Fitting a nanobody to an acidic loop on a pilus assembly protein

An aspartate in a loop is the focus of this site. Its carboxylate offers a binder both a negative charge and oxygens for hydrogen bonds, and it has a second aspartate beside it and a patch of aromatic and aliphatic side chains on the nearby strands. The target is a pilus assembly protein N-terminal domain-containing protein from Rhodobacterales, and the binder is a nanobody. All structures and binding changes here come from computer prediction, with nothing measured at the bench.

The target sequence: MRYIAHIGLSLCLSLPVGADQVQDNLMIPIIESEGSLVQLEHAASTVFVADPNIASLQVVSNKTVFVLAHMVGKTTLYALDENDDIILQKEIVVHKSLQHLQQQLREQSGS

The starting nanobody: DVQLQASGGGSVQAGGSLRLSCVASQNIVSTYPMGWYRQVPGSQRERVALILATYIAYAGSVEGRFTISRDNAKNSIYLQMNNLKPEDSAVYYCRASYNRAYWGQGTQVTVSS

Predicted complex (target, then binder):
């Protein structure tokens, strides 16, 4: 079920202020082939991703963008206001899912 | 603070070319939004071109005729303006968005028909 996996994984990875999460304000972890909603504190007029092969976005509103992860890797999400000033600059980190690894391990153990 | 020094304006006949230059006093052109804006008397300043990282955007009225570029070693941005039209006449400003907006002094571009 794609919705449940997207929501659950994004929420787990976005937990604030944890021993596991250094600089949560500076990065957005997303599992390959999943997405994350990103809220902006201020209205954006321009939003883009530096490497569209790693992640793409869809503008939901002037304060909300959906980031879809394509390939494992790192890139940067930029949001600019109407004056072309940066209002968000965050690293997007795309990684493989634990579920995919667990399925590969089950297939290897095959019995 | 950042200081921006713009140059390259002048008078040219329609169809001609000009190249604007803007030098920043700090090493910012590779990592912060930089751009060219223009203003005619009585109007608001409008964005002509923006460059940030791999992203480049142009005003629709200049797309295909103007090219923004940068030279990180010289801490500079440029605007190559080709096939100029009388409606391109304006004061052109370079702008950097570092910790706030910084503006260069304007340079006048005048295109006569």

Residues are numbered sequentially along each chain, without an antibody scheme. That central aspartate is the target's Asp84, which takes a hydrogen bond from Tyr37 and a salt bridge from Arg47, both in the nanobody's framework. Of the nanobody's binding loops, CDR1 reaches the target's Ile86, CDR2 covers the hydrophobic patch and CDR3 meets the acidic loop. Every swap is in the nanobody, and each mutant is built from and compared with the working design, the best so far.

The first mutant has isoleucine in place of Ser97 and arginine in place of Tyr98, both in CDR3, and the pair is expected to hurt. Ser97 hydrogen-bonds to the target's Asp85, while Tyr98 has no steady partner. Losing the serine hydroxyl may matter here, but the mutant cannot be placed reliably on the target, so its contacts are unknown.

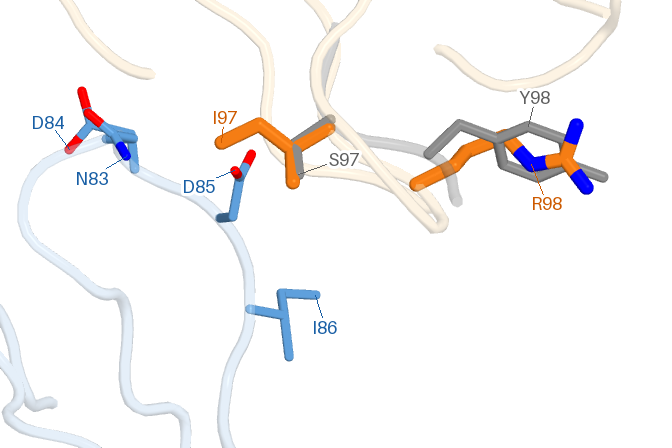
Ile97 and Arg98 overlaid on the earlier pose near the target's Asp85 and Ile86, with old side chains gray, new ones orange and target residues blue. Throughout, dashed lines are the polar contacts of just the one model drawn; the text goes by what most predictions agree on, which may be fewer bonds.

In CDR2, isoleucine in place of Leu52 with serine in place of Tyr55 is expected to hurt. Leu52 nestles against the target's Phe48, Tyr78 and Leu80, and Tyr55 lies on its Thr46 and Phe48. No dependable pose emerges, perhaps because serine is too small to replace a ring and isoleucine branches differently from leucine.

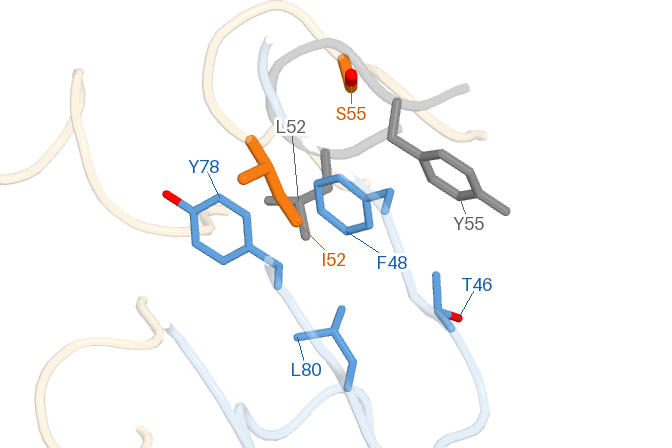
Ile52 and Ser55 with the target's Thr46, Phe48, Tyr78 and Leu80.

The next mutant puts valine in place of Leu50, histidine in place of Leu52 and lysine in place of Tyr55. This set is expected to hurt. Valine shortens a side chain that rests on the target's Asp84, and the other swaps bring polar groups to the hydrophobic patch. That looks like a poor match, though the new arrangement is uncertain.

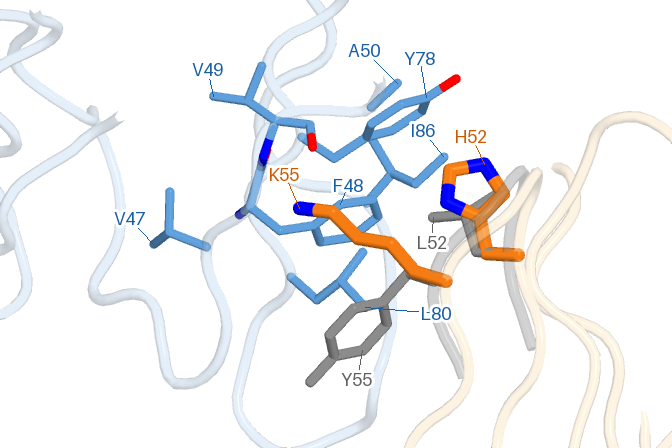
His52 and Lys55 overlaid on the earlier pose, by the target's Phe48, Tyr78 and Leu80.

Isoleucine in place of Leu50, paired with aspartate in place of Ser97, is expected to hurt. The original residues contact the target's Asp84 and Asp85, respectively. There is no trustworthy pose to inspect, but an added negative charge would plausibly repel this loop.

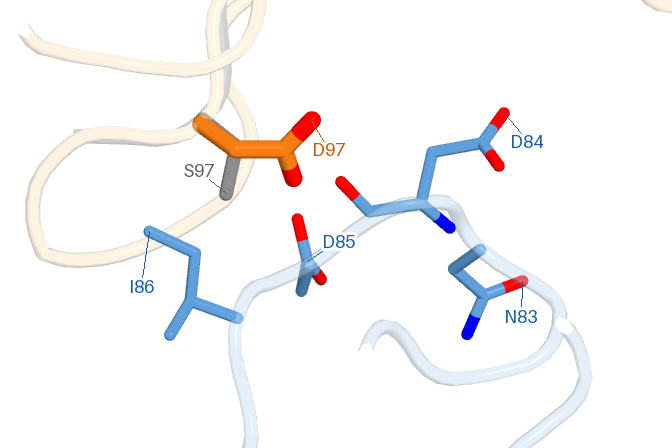
Asp97 overlaid on the earlier pose, beside the target's Asp84 and Asp85.

Putting glutamine in place of Thr54 and aspartate in place of Tyr55 is expected to hurt. Thr54 hydrogen-bonds to the backbone of the target's Ala50, which the longer glutamine may overshoot, and aspartate is an unlikely partner for the target's Phe48. The mutant's own contacts remain unresolved.

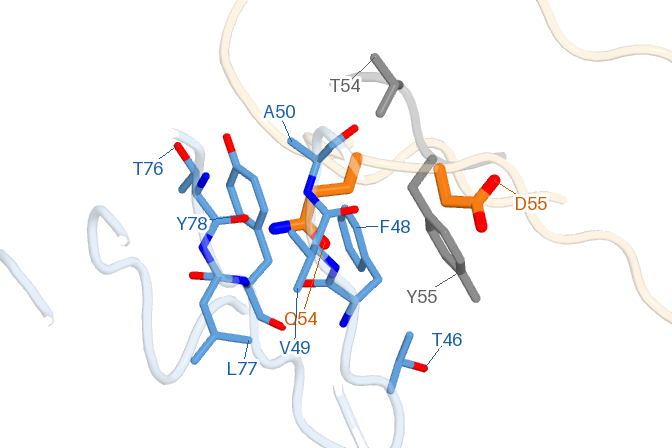
Gln54 and Asp55 overlaid on the earlier pose, near the target's Thr46, Phe48 and Ala50.

Back in CDR3, histidine in place of Arg95 and valine in place of Ala101 are together expected to hurt. Arg95 hydrogen-bonds to the backbone of the target's Asn83 and forms a salt bridge with its Asp85, which Ala101 only grazes. Histidine is shorter and mostly uncharged, which may be why no clear pose is found.

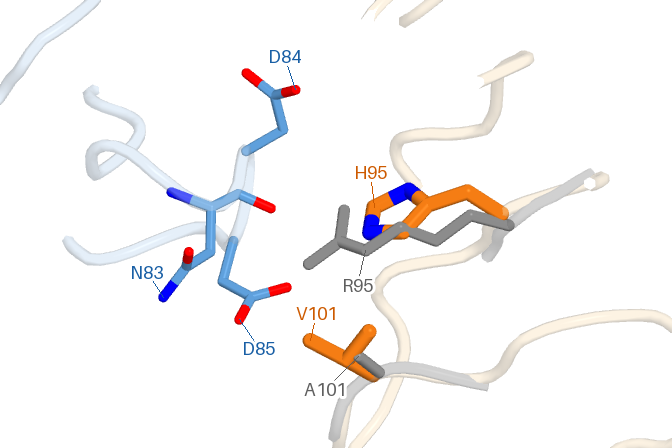
His95 and Val101 overlaid on the earlier pose, with the target's Asn83, Asp84 and Asp85.

Another mutant carries asparagine in place of Arg95 and arginine in place of Ser97, a combination expected to hurt. Both old side chains bond to the target's Asp85. Moving the arginine along the loop preserves the net charge but leaves the docking in doubt, suggesting that charge alone is not enough.

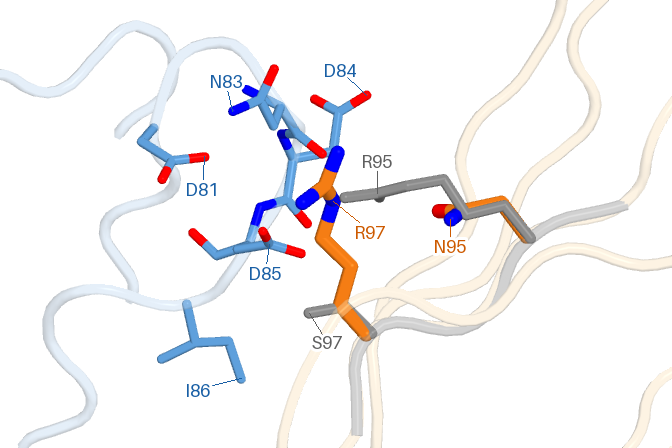
Asn95 and Arg97 overlaid on the earlier pose, near the target's Asn83, Asp84 and Asp85.

Glutamate in place of Leu50, histidine in place of Leu52 and phenylalanine in place of Tyr55 are expected to hurt as a group. Phenylalanine keeps a ring for the target's Phe48, but glutamate would put an acid beside its Asp84, and histidine makes the cover over the patch more polar. Without a reliable pose, these are only likely causes.

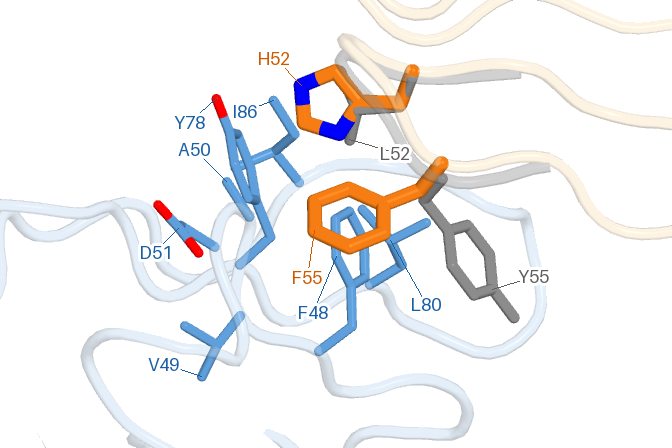
His52 and Phe55 overlaid on the earlier pose, by the target's Phe48, Tyr78 and Leu80.

With asparagine in place of Ala53 and glutamine in place of Arg95, the change is expected to hurt. Ala53 only brushes the target's Tyr78, so suspicion falls more on glutamine, which can donate hydrogen bonds but cannot form a salt bridge with the target's Asp85. Where this mutant sits is unclear.

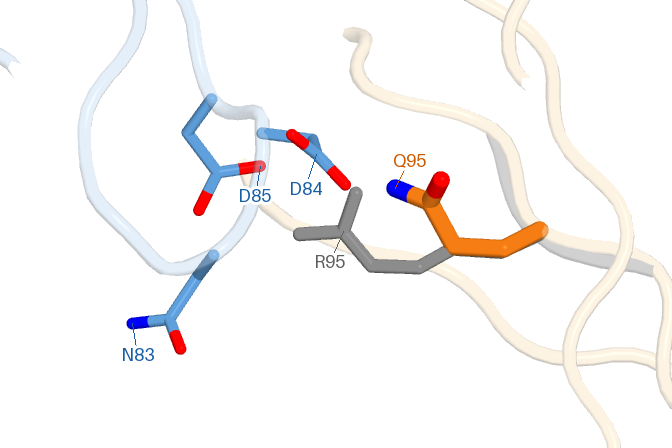
Gln95 overlaid on the earlier pose, with the target's Asn83, Asp84 and Asp85.

Alanine in place of Pro33, in CDR1, with serine in place of Thr54 is expected to help. Proline leans on the target's Ile86, whereas alanine only skims that residue and Asp84. Serine keeps the hydrogen bond to the backbone of the target's Ala50, and the nanobody's Leu52 now reaches Ile86 as well. The smaller side chains may let the surfaces settle together, and this mutant becomes the working design.

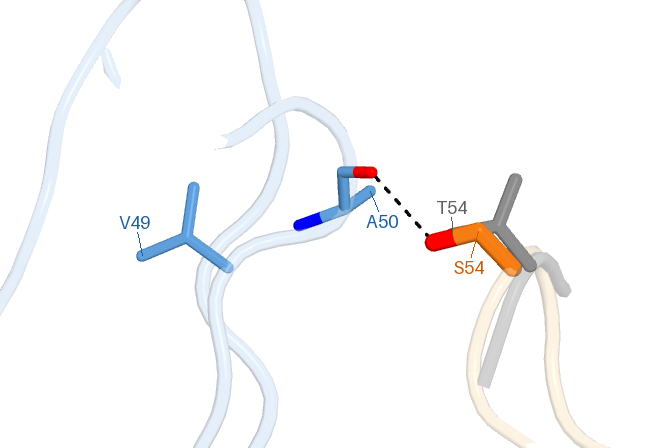
Serine in place of Thr54, next to the target's Val49 and Ala50.

On that background, methionine in place of Leu50 and aspartate in place of Leu52 are expected to hurt badly. Leu50 adjoins the target's Asp84, and Leu52 sits among its Phe48, Tyr78, Leu80 and Ile86. Burying a carboxylate in such oily surroundings is probably costly, and no convincing complex appears.

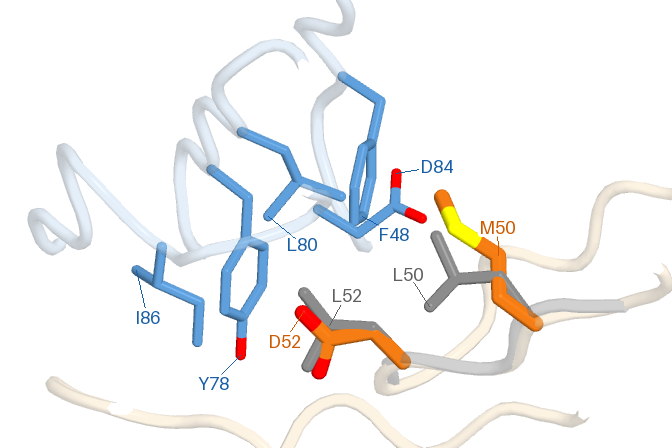
Met50 and Asp52 overlaid on the earlier pose, with the target's Phe48, Tyr78, Leu80, Asp84 and Ile86.

Next comes isoleucine in place of Leu50 with arginine in place of Tyr55, which is expected to hurt a great deal. One swap reshapes the contact with the target's Asp84, and the other trades the ring on its Thr46 and Phe48 for a flexible, charged chain. Either could spoil the fit, and the pose is too uncertain to say which.

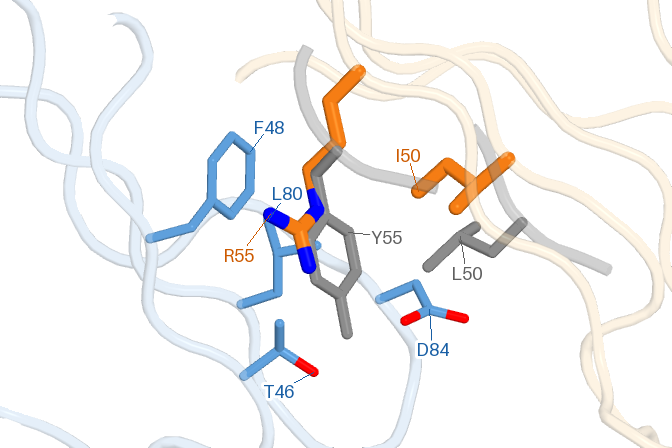
Ile50 and Arg55 with the target's Thr46, Phe48, Leu80 and Asp84.

Tryptophan in place of Thr31, together with threonine in place of Tyr55, is expected to hurt severely. Thr31 has only a glancing contact with the target's Ile86. Tryptophan might crowd that edge while threonine leaves the target's Phe48 less covered, although no firm pose confirms this.

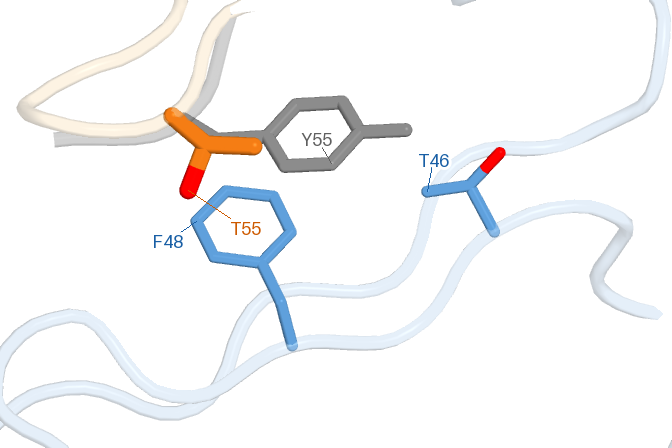
Thr55 overlaid on the earlier pose, by the target's Thr46 and Phe48.

Putting serine in place of Ala53 and arginine in place of Tyr98 is expected to help. Serine rests against the target's Tyr78, as alanine does in the working design. Tyr98 by now lies on the target's Ile86, while arginine only brushes that residue and Gln89. These contacts do not explain the gain, though extra positive charge near an acidic loop may contribute. Both swaps are carried forward.

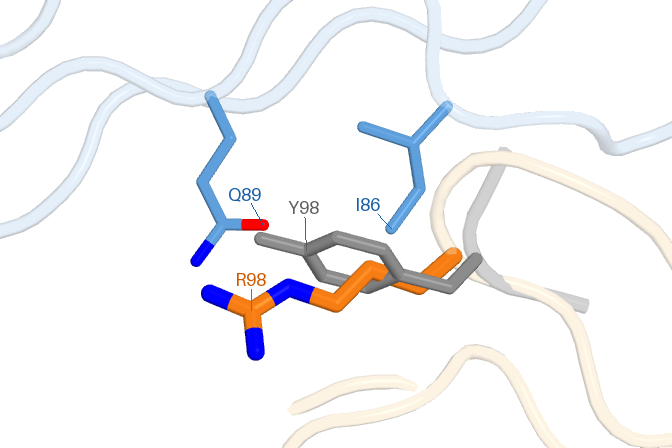
Arginine in place of Tyr98, near the target's Ile86 and Gln89.

Arginine in place of Tyr55 and glycine in place of Ser97 are expected to hurt sharply. Arginine still meets the target's Phe48 but loses its Thr46, and glycine gives up the hydrogen bond to its Asp85. A new backbone-to-backbone hydrogen bond between the nanobody's Asn99 and the target's Ile86 apparently cannot compensate.

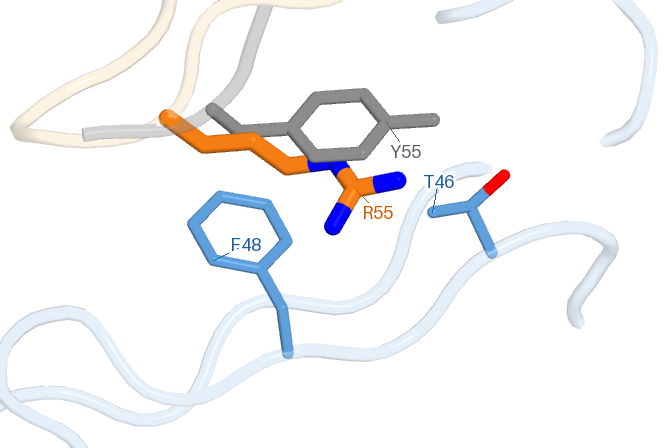
Arginine in place of Tyr55, with the target's Thr46 and Phe48.

A mutant follows with tyrosine in place of Ala33, isoleucine in place of Ser53 and histidine in place of Ser97. The trio is expected to hurt greatly. The small original residues sit by the target's Asp84, Tyr78 and Asp85, respectively. Enlarging them all may overfill the interface, and the nanobody finds no well-defined position.

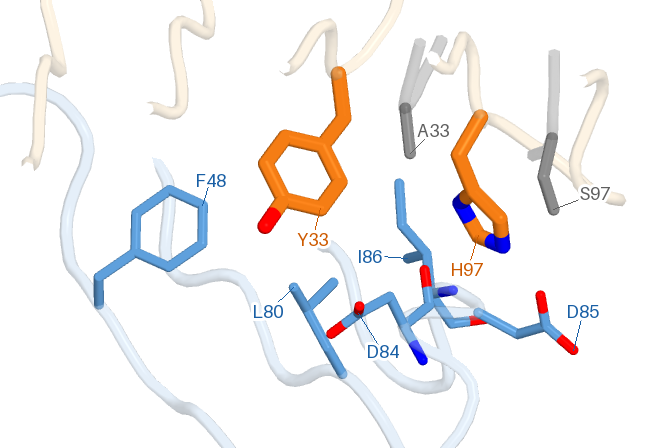
Tyr33 and His97 with the target's Asp84, Asp85 and Ile86.

Aspartate in place of Ser30, threonine in place of Ala33 and isoleucine in place of Ser97 are together expected to help. Position 30 has no steady contact before or after. Threonine presses against the target's Asp84 and hydrogen-bonds to its backbone, where alanine hardly reached. Isoleucine lies against the target's Asp85 instead of bonding to it, and the backbone of the nanobody's Asn99 now supplies a hydrogen bond there. The nanobody's Arg95 loses its salt bridge to Asp85 and a bond to the Asp84 backbone, but pairs with the Asp84 side chain.

All three swaps join the working design. It now holds Ile97 and Arg98, the very pair expected to hurt the starting nanobody, so their value seems to depend on the residues around them.

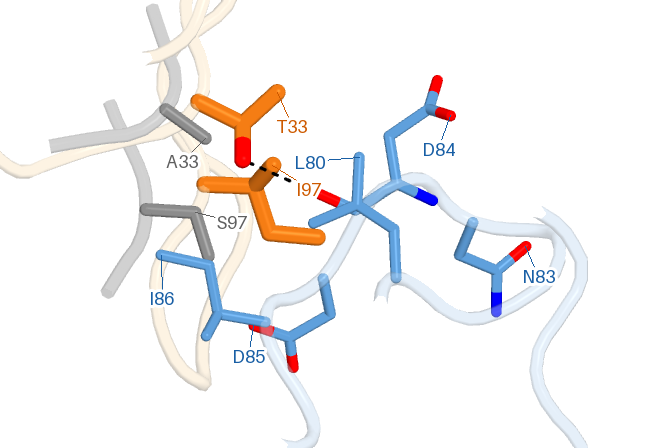
Thr33 and Ile97 with the target's Asp84, Asp85 and Ile86.

Histidine in place of Tyr55, lysine in place of Arg95 and valine in place of Ile97 are expected to hurt heavily. Histidine retains contact with the target's Thr46 and Phe48, and valine sits against its Asp84 and Asp85. Lysine, however, only grazes the target's Asn83, losing both the hydrogen bond there and the salt bridge to Asp84. The missing reach of arginine's forked tip is a plausible cause, though that swap is not isolated.

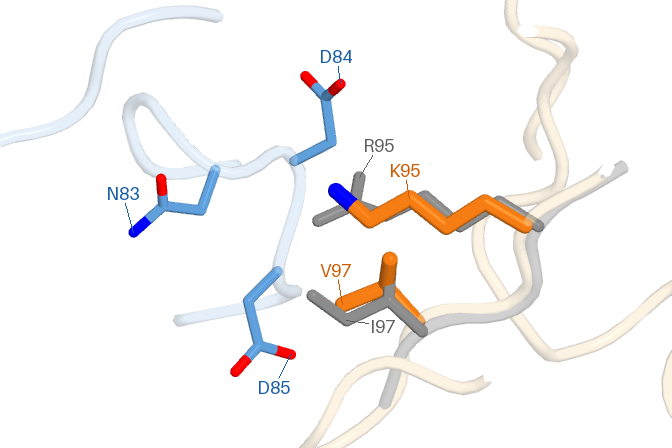
Lys95 and Val97 with the target's Asn83, Asp84 and Asp85.

The best design overall therefore carries Asp30, Thr33, Ser53, Ser54, Ile97 and Arg98. It is predicted to bind far better than the starting nanobody, with moderate confidence in the modelled interface.

Its sequence: DVQLQASGGGSVQAGGSLRLSCVASQNIVDTYTMGWYRQVPGSQRERVALILSSYIAYAGSVEGRFTISRDNAKNSIYLQMNNLKPEDSAVYYCRAIRNRAYWGQGTQVTVSS

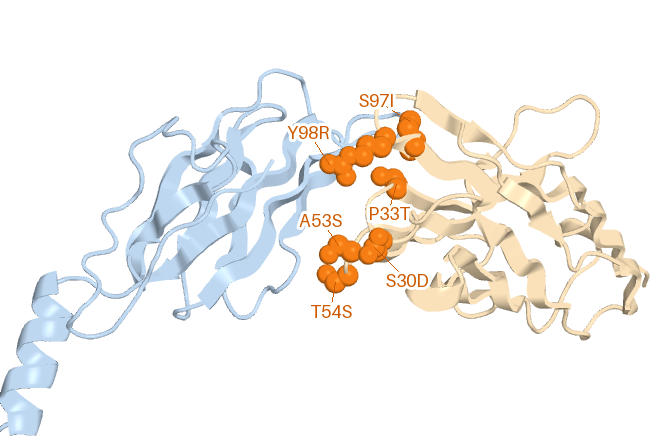
The final complex, with the target pale blue, the nanobody pale orange and side chains that differ from the start as orange spheres.

The predictions favor a binder that surrounds the target's Asp84 with hydrogen-bond donors and positive charge, here Thr33, Tyr37, Arg47 and Arg95, with Leu50 alongside. Over the target's Phe48 and its hydrophobic neighbors, they favor the nanobody's aliphatic Leu52 and aromatic Tyr55. Every mutant that replaces Leu50, Leu52, Tyr55 or Arg95 is expected to bind less well, although no swap is tested alone. Small serines at 53 and 54 suit the target's Tyr78 and Ala50 backbone, and Arg98 ends up hydrogen-bonded to its Gln89. Position 97 can meet the target's Asp85 with serine or, in a suitable background, isoleucine. The predictions argue against acids facing the acidic loop, charged or small polar residues at 52 and 55, and bulky rings added together at 33 and 97.